# Reading the interface between a minibinder and a heme oxygenase

A lysine ringed by the binder's aspartates is the most distinctive residue of this site. It belongs to a staphylobilin-producing heme oxygenase from Bacillaceae, the target of a 93-residue helical minibinder. Every structure here is predicted, and every change in binding is a computational model's judgment rather than a measurement.

Target sequence: MYVVMNQLHVPAEGRDNVAGRFANSAEKMREVEGCLDFMFLQPAEDENYPVVLTKWESKEAYHNWIHSDAFKKAHQPRKENLDSSPTQSNKIFEYEVPHHL

Starting binder: GREDARRALAQLEALDPEFDEAYGDTSKAPELVRRLIEIFRDYQARSPRPRLREALRNLEEAAADPGVPDDQLFQEGDFLLIFAIQVLRKAAQ

Modelled complex:
Amino acid sequence: MYVVMNQLHVPAEGRDNVAGRFANSAEKMREVEGCLDFMFLQPAEDENYPVVLTKWESKEAYHNWIHSDAFKKAHQPRKENLDSSPTQSNKIFEYEVPHHL
Amino acid sequence: GREDARRALAQLEALDPEFDEAYGDTSKAPELVRRLIEIFRDYQARSPRPRLREALRNLEEAAADPGVPDDQLFQEGDFLLIFAIQVLRKAAQ
């Protein structure tokens, strides 16, 4: 099991806009081979950032997704809206999961 | 100033198609991110912008860490590229 957290560095006033951009992502991820879960996390504290959390059967499943046409297509709309995106940068954290239910 | 921003923006806009081509194959991410960092370092040295400072530092740390996979480096570079173009377009007006 492999977990990826994509921390989105966006100011507090832009967080609802960013959340709206992910509204349909869970349904799209249902079709991705080896994807076990998708969550868009809003911070409980104003000092924190939103996180896109994905859970995978394996590191290989995640790597296959990154290199897929599905991944490229999911990123194309963000590129086309460069002037409208409130996200400043991101930081990706990847985890092996030796203990889980 | 505006001229520094216009120069940096032109360099980033020339780099953007190469990032677009790398979506299917991120093996070039180290080279692309190195070039991105060089453009930003030059701009920040001439026209310091606090909003870019943290993002640049984070990307520099990722690029220097041999444990960071190319896919992570590419995604973080691509995010910074997009944000930087937004900032520089405003600064170049």

That lysine, target K79, forms salt bridges with binder D16 and D20 on helix 1 and D78 on helix 4. Helix 4 supplies most of the interface, meeting both the target's helices and its strand around Q88 to I92. Each variant is made from and compared with the reference, meaning the best design so far, initially the starting binder.

## 1. T26L and Q75K

Binder T26, in a loop, only grazes target H67, while Q75 on helix 4 hydrogen-bonds to target Y62 and rests against F71 and I92. The double mutation scores far below the reference. No reliable bound arrangement emerges. Placing a charge among hydrophobic side chains may be costly, but this variant cannot separate the two mutations.

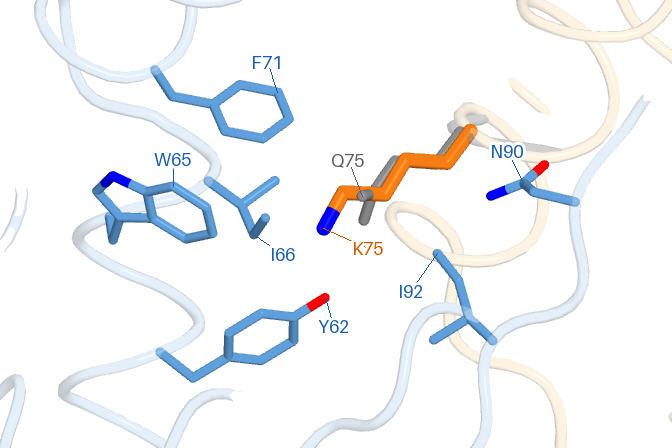
Q75K laid onto the reference pose, with the old side chain gray, the new one orange and target residues, including Y62, F71 and I92, blue. Only one of the repeated predictions is pictured each time, with dashes for its possible hydrogen bonds; the description keeps to bonds found in a majority of the models.

## 2. G24Y and D71L

Binder G24 on helix 1 makes a backbone hydrogen bond to target H67. D71 on helix 4 bonds to the same histidine and touches target I66. Replacing both is predicted to be damaging, and the binder's placement becomes uncertain. Either crowding at the glycine position or loss of the aspartate's bond could be responsible.

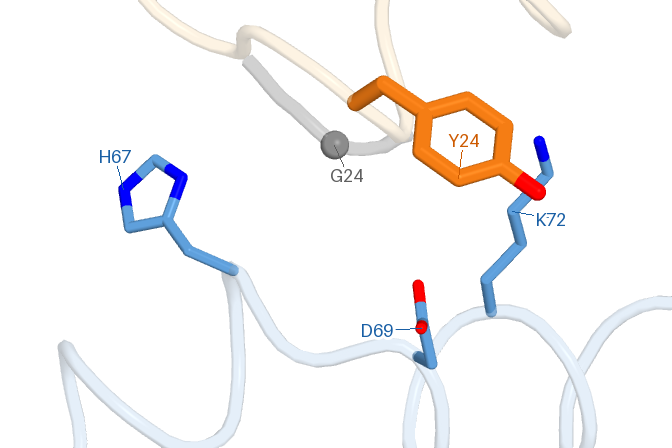
G24Y superimposed on the reference pose near target H67, D69 and K72.

## 3. F83V

Binder F83 on helix 4 lies against target Q88. With valine there, the design scores below the reference and has no dependable pose. A short, branched side chain probably cannot cover the surface that the ring reaches.

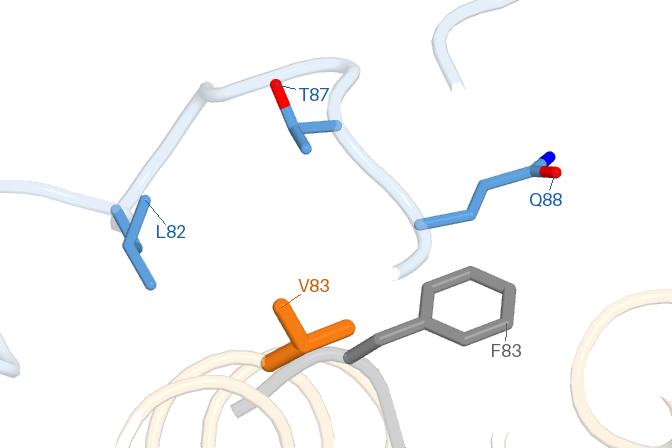
F83V with target L82, T87 and Q88.

## 4. L81K

Binder L81 is on helix 4 but makes no consistent contact with the target. Lysine here is predicted to be severely damaging. The complex is poorly defined, and direct contacts don't explain the loss. The leucine may support the binder's own core, where a charge would be unwelcome.

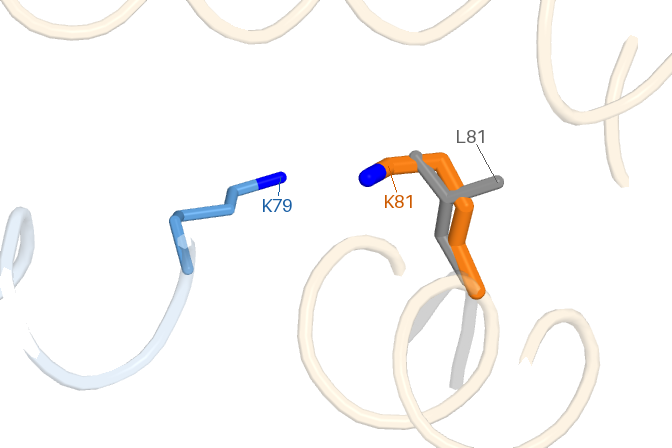
L81K laid onto the reference pose, with target K79.

## 5. Q72F

Early in helix 4, binder Q72 leans on target I92 and hydrogen-bonds to its backbone. The phenylalanine variant scores far below the reference, without settling into a clear binding mode. The ring cannot offer the strand a hydrogen bond and may also be too bulky.

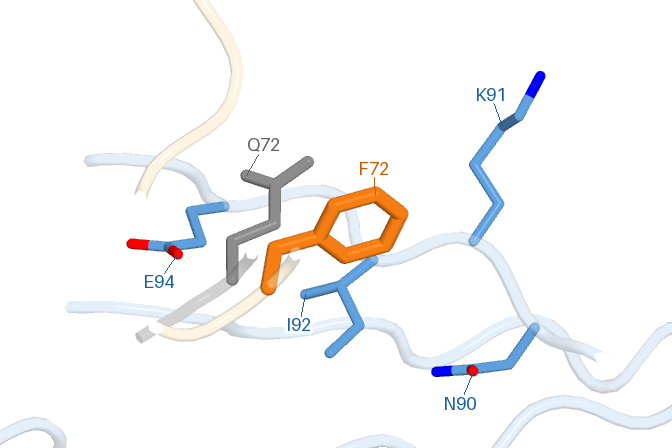
Q72F beside target N90, K91, I92 and E94.

## 6. Q75K

This time binder Q75, which bonds to target Y62 and contacts F71 and I92, changes alone. The mutation is predicted to be strongly damaging, again with no trustworthy pose. Lysine is therefore enough to cause a loss like that of variant 1, plausibly because its charge is partly buried without a partner.

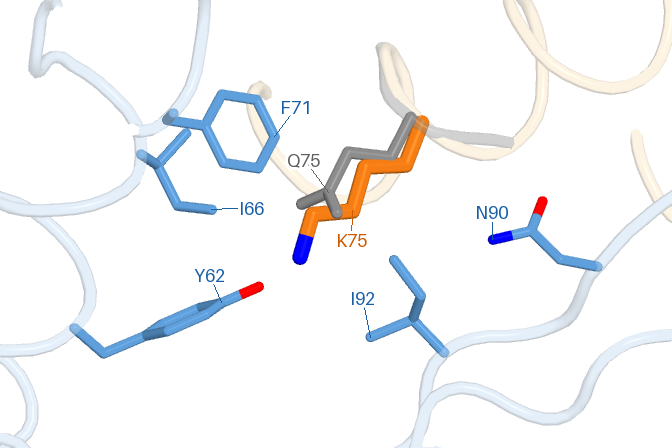
Q75K alone, overlaid on the reference pose among target Y62, I66, F71 and I92.

## 7. Q75M

Methionine now replaces the same binder glutamine beside target Y62, F71 and I92. It scores below the reference, though less drastically than lysine, and its contacts cannot be assigned reliably. A neutral chain may suit the hydrophobic neighbours better than a charge does, while still lacking the amide that bonds to target Y62.

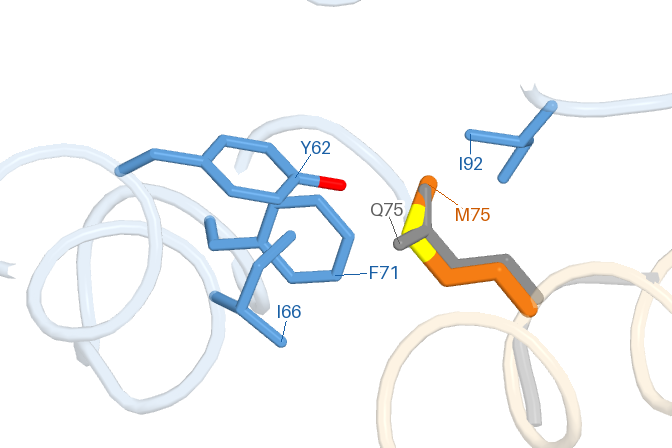
Q75M among target Y62, I66, F71 and I92.

## 8. E76D and L80F

On helix 4, binder E76 lies along target N90 and K91, forms a salt bridge with K91 and bonds to the I92 backbone. Binder L80 just brushes target Q88. Together the mutations are predicted to be very damaging, leaving the docking unresolved. Aspartate may fall short of the strand, phenylalanine may crowd it, or both.

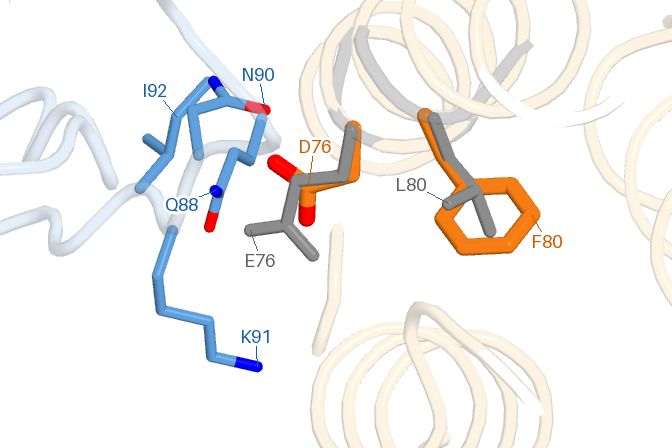
E76D and L80F laid onto the reference pose along target Q88, N90, K91 and I92.

## 9. I82Y

Binder I82 on helix 4 sits against target K79 and L82. Tyrosine puts the design below the reference. With no convincing pose to inspect, the simplest guess is that a large ring fits poorly here.

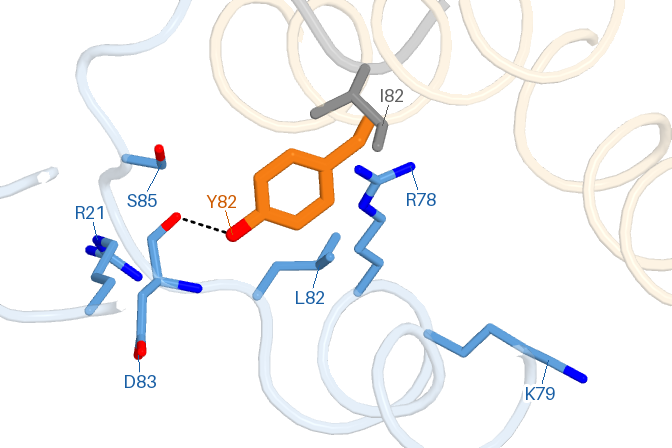
I82Y with nearby target residues, including R78, K79 and L82.

## 10. L80V and I82D

Two helix 4 residues change: binder L80, at the edge of target Q88, and binder I82, against target K79 and L82. The pair is predicted to be advantageous and becomes the reference.

Binder D82 forms salt bridges with target R78 and K79 while still touching L82. Binder V80 only skims target Q88 and S89. Matching the basic patch with an acid is the likelier explanation, although neither mutation is tested alone.

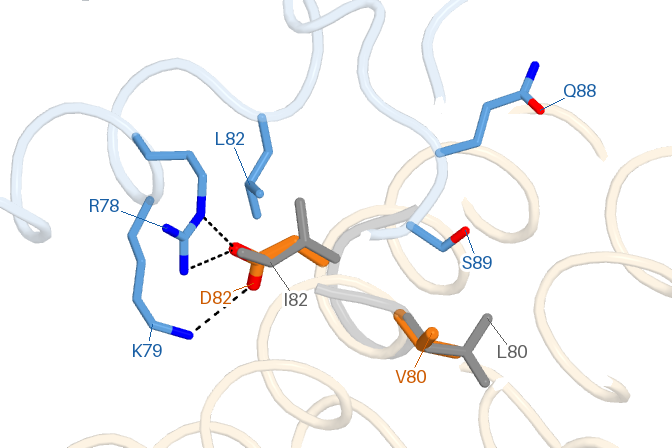
I82D and L80V with target R78, K79, L82, Q88 and S89.

## 11. D71F

In the new reference, binder D71 hydrogen-bonds to target H63 and H67 and touches I66. The phenylalanine variant scores below it.

The ring nestles against target Y62, I66 and F71, but the histidine bonds disappear, as does the bond from binder Q75 to target Y62. Those losses seem to outweigh both the added packing and a new salt bridge from binder R89 to target D83.

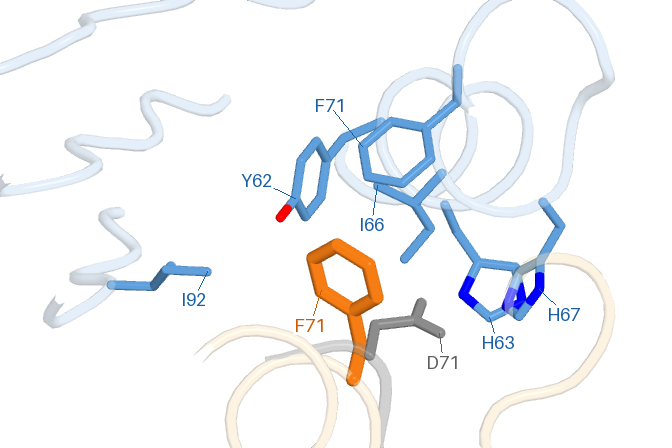
D71F among target Y62, H63, I66, H67 and F71.

## 12. Y23S and A55Y

Binder Y23 on helix 1 packs against target F71, K72, H75 and K79, whereas A55 on helix 3 hardly reaches target Q88 and S89. This combination is predicted to be highly damaging, and no credible complex results. Removing the broad aromatic contact is a natural suspect, but added bulk at binder position 55 could contribute.

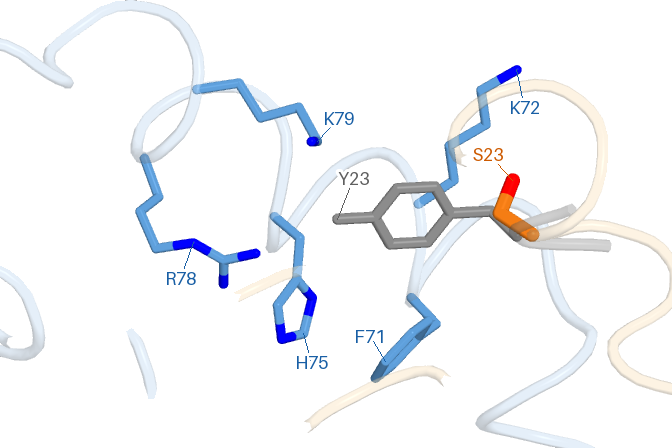
Y23S overlaid on the reference pose near target F71, K72, H75 and K79.

## 13. D78W and F83L

On helix 4, binder D78 pairs with the charges of target R78 and K79, and binder F83 covers target Q88. The variant falls far below the reference and cannot be placed with confidence. Tryptophan removes a well-matched charge and leucine removes a ring, so both may share the blame.

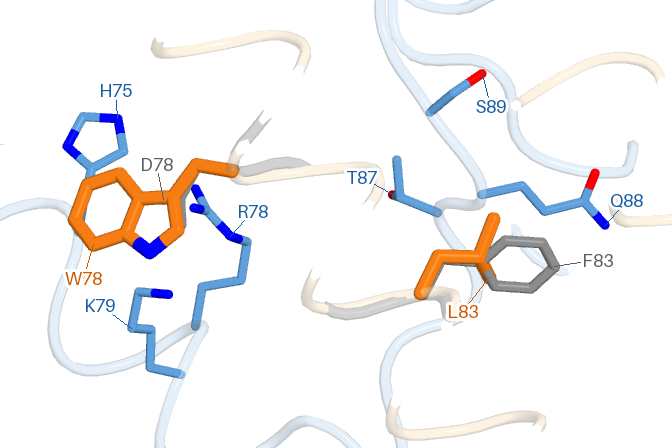
D78W and F83L laid onto the reference pose near target H75, R78, K79 and Q88.

## 14. D25G

Binder D25 is a loop residue in marginal contact with target H67. Glycine is predicted to be damaging. The marginal contact persists, but neighbouring binder G24 loses its backbone hydrogen bond to that histidine. Consecutive glycines may leave the turn too flexible to hold the bond.

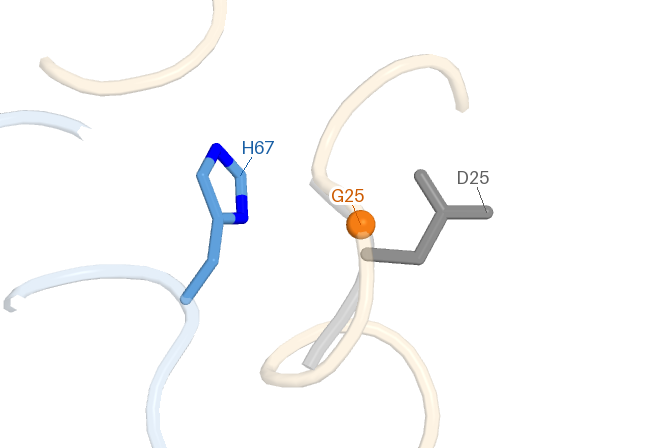
D25G next to target H67.

## 15. F79T

Binder F79, midway along helix 4, contacts target L8, R78, T87 and N90. Threonine scores far above the reference and is carried forward.

Binder T79 fits against target S89 and N90 and hydrogen-bonds to N90, and binder V80 now packs against S89. A small polar side chain probably lets the helix sit more snugly on this polar strand. The gain comes even though binder D82 loses its contacts with target K79 and L82, and binder T26 its packing against target H67.

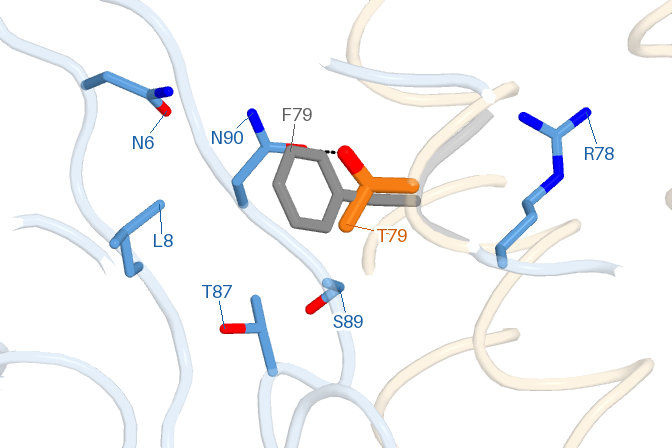
F79T with target L8, R78, T87, S89 and N90.

## 16. P69T

Binder P69, in the loop before helix 4, has no persistent target contact. Threonine is predicted to be advantageous, so this variant takes over as the reference.

Binder T69 itself barely reaches target E94. Nearby, binder D65 gains a salt bridge with target K91, and binder Q72 trades its bond to the target I92 backbone for one to E94. The benefit looks indirect, perhaps because the loop can adjust once the proline is gone.

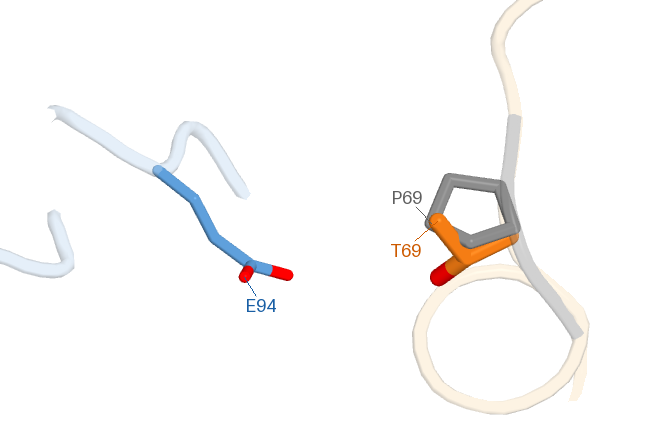
P69T near target E94.

## 17. D16W

Binder D16 on helix 1 forms a salt bridge with target K79. Tryptophan is predicted to be tolerated, scoring about level with the reference, and is not kept. Its ring lies against target K79 and L82, so new packing may offset the lost charge pair.

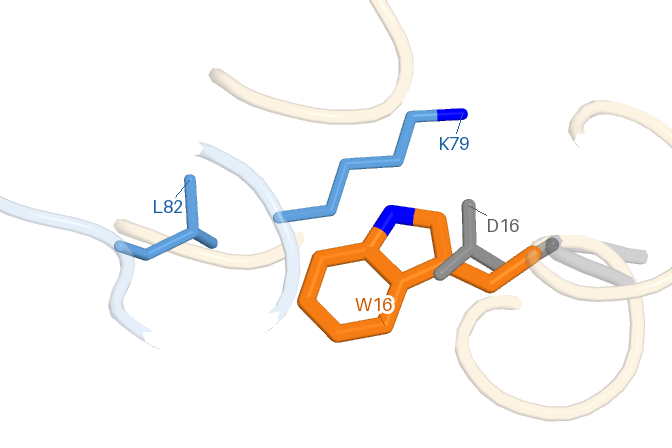
D16W beside target K79 and L82.

## 18. D20S

One helical turn along, binder D20 also pairs with target K79. Serine scores neither clearly above nor below the reference, which stays unchanged. It makes only glancing contact with target K72 and K79. Binder D16 and D78 may be enough to satisfy the latter's charge.

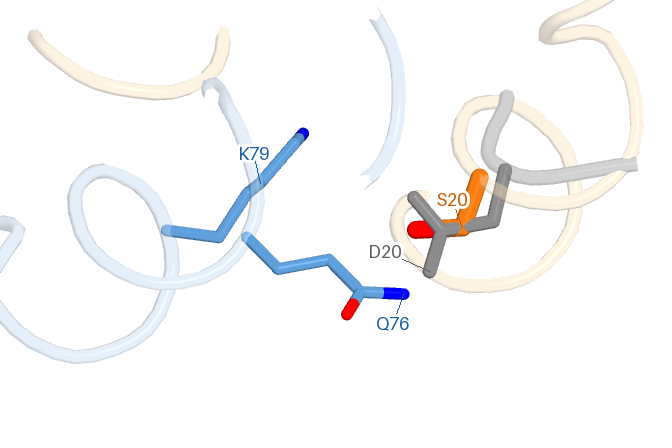
D20S with target Q76 and K79.

## 19. T69F and E76Q

Binder T69 grazes target E94, while binder E76 lies along target N90 and K91 and bonds to the I92 backbone. The double mutation scores below the reference and is dropped.

Binder F69 finds no stable contact, and Q76 keeps the packing without the backbone bond. The salt bridge from binder D65 to target K91 also goes, although binder Q72 gains packing on target E94. Either the lost carboxylate or a disturbed loop could explain the decline.

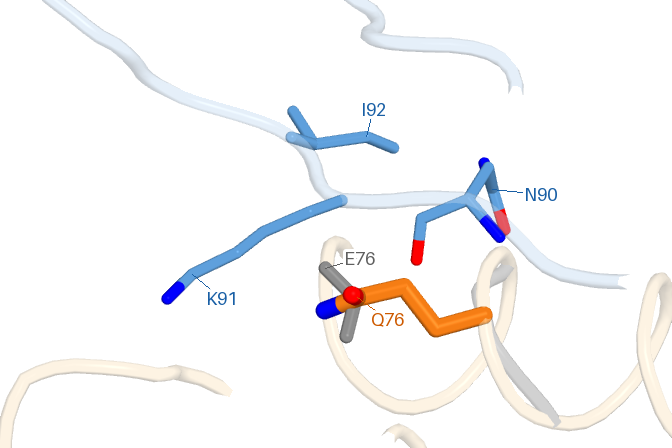
E76Q against target N90, K91 and I92.

## What this target wants from a binder

The best design of the series carries P69T, F79T, L80V and I82D. It scores far above the start, and its interface is predicted with confidence.

Final binder: GREDARRALAQLEALDPEFDEAYGDTSKAPELVRRLIEIFRDYQARSPRPRLREALRNLEEAAADPGVTDDQLFQEGDTVLDFAIQVLRKAAQ

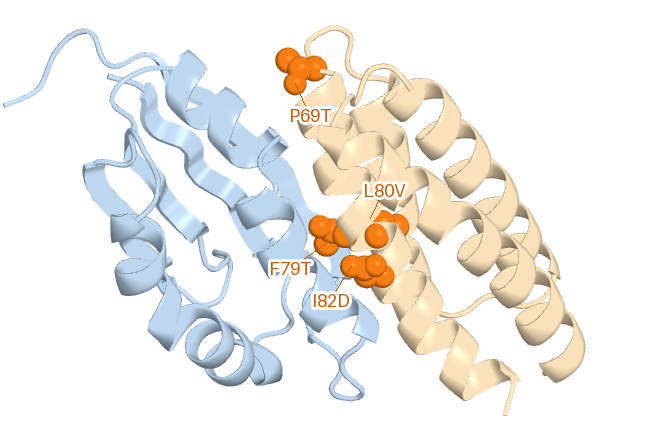
The final complex, with the target pale blue, the binder pale orange and the side chains that differ from the start as orange spheres.

The predictions favor a largely polar helix 4 as the main contact surface. Facing target R78 and K79, they favor aspartates at binder positions 78 and 82, though the evidence for both comes from paired mutations. Along the target's Q88 to N90 stretch, they favor a small hydrogen-bonding residue at binder position 79, the largest single gain, with valine accepted at 80 and phenylalanine retained at 83.

Toward the start of that helix, the preferred side chains combine packing with hydrogen bonds: binder D71 with target H67, binder Q72 with target I92 and E94, binder Q75 with target Y62, and probably binder E76 with the target I92 backbone. Elsewhere on the binder, the predictions favor threonine over proline at 69 and support keeping the aromatic Y23 and the G24 and D25 turn. Binder D16 and D20 are more forgiving, each accepting the one substitution tried.

The changes to avoid, by these predictions, are lysine at binder position 75 or 81, extra glycine at 25, and aromatic rings at 71, 72 or 82. At this site, added hydrophobic bulk is generally not expected to bind as well as a polar group of the right size in the right place.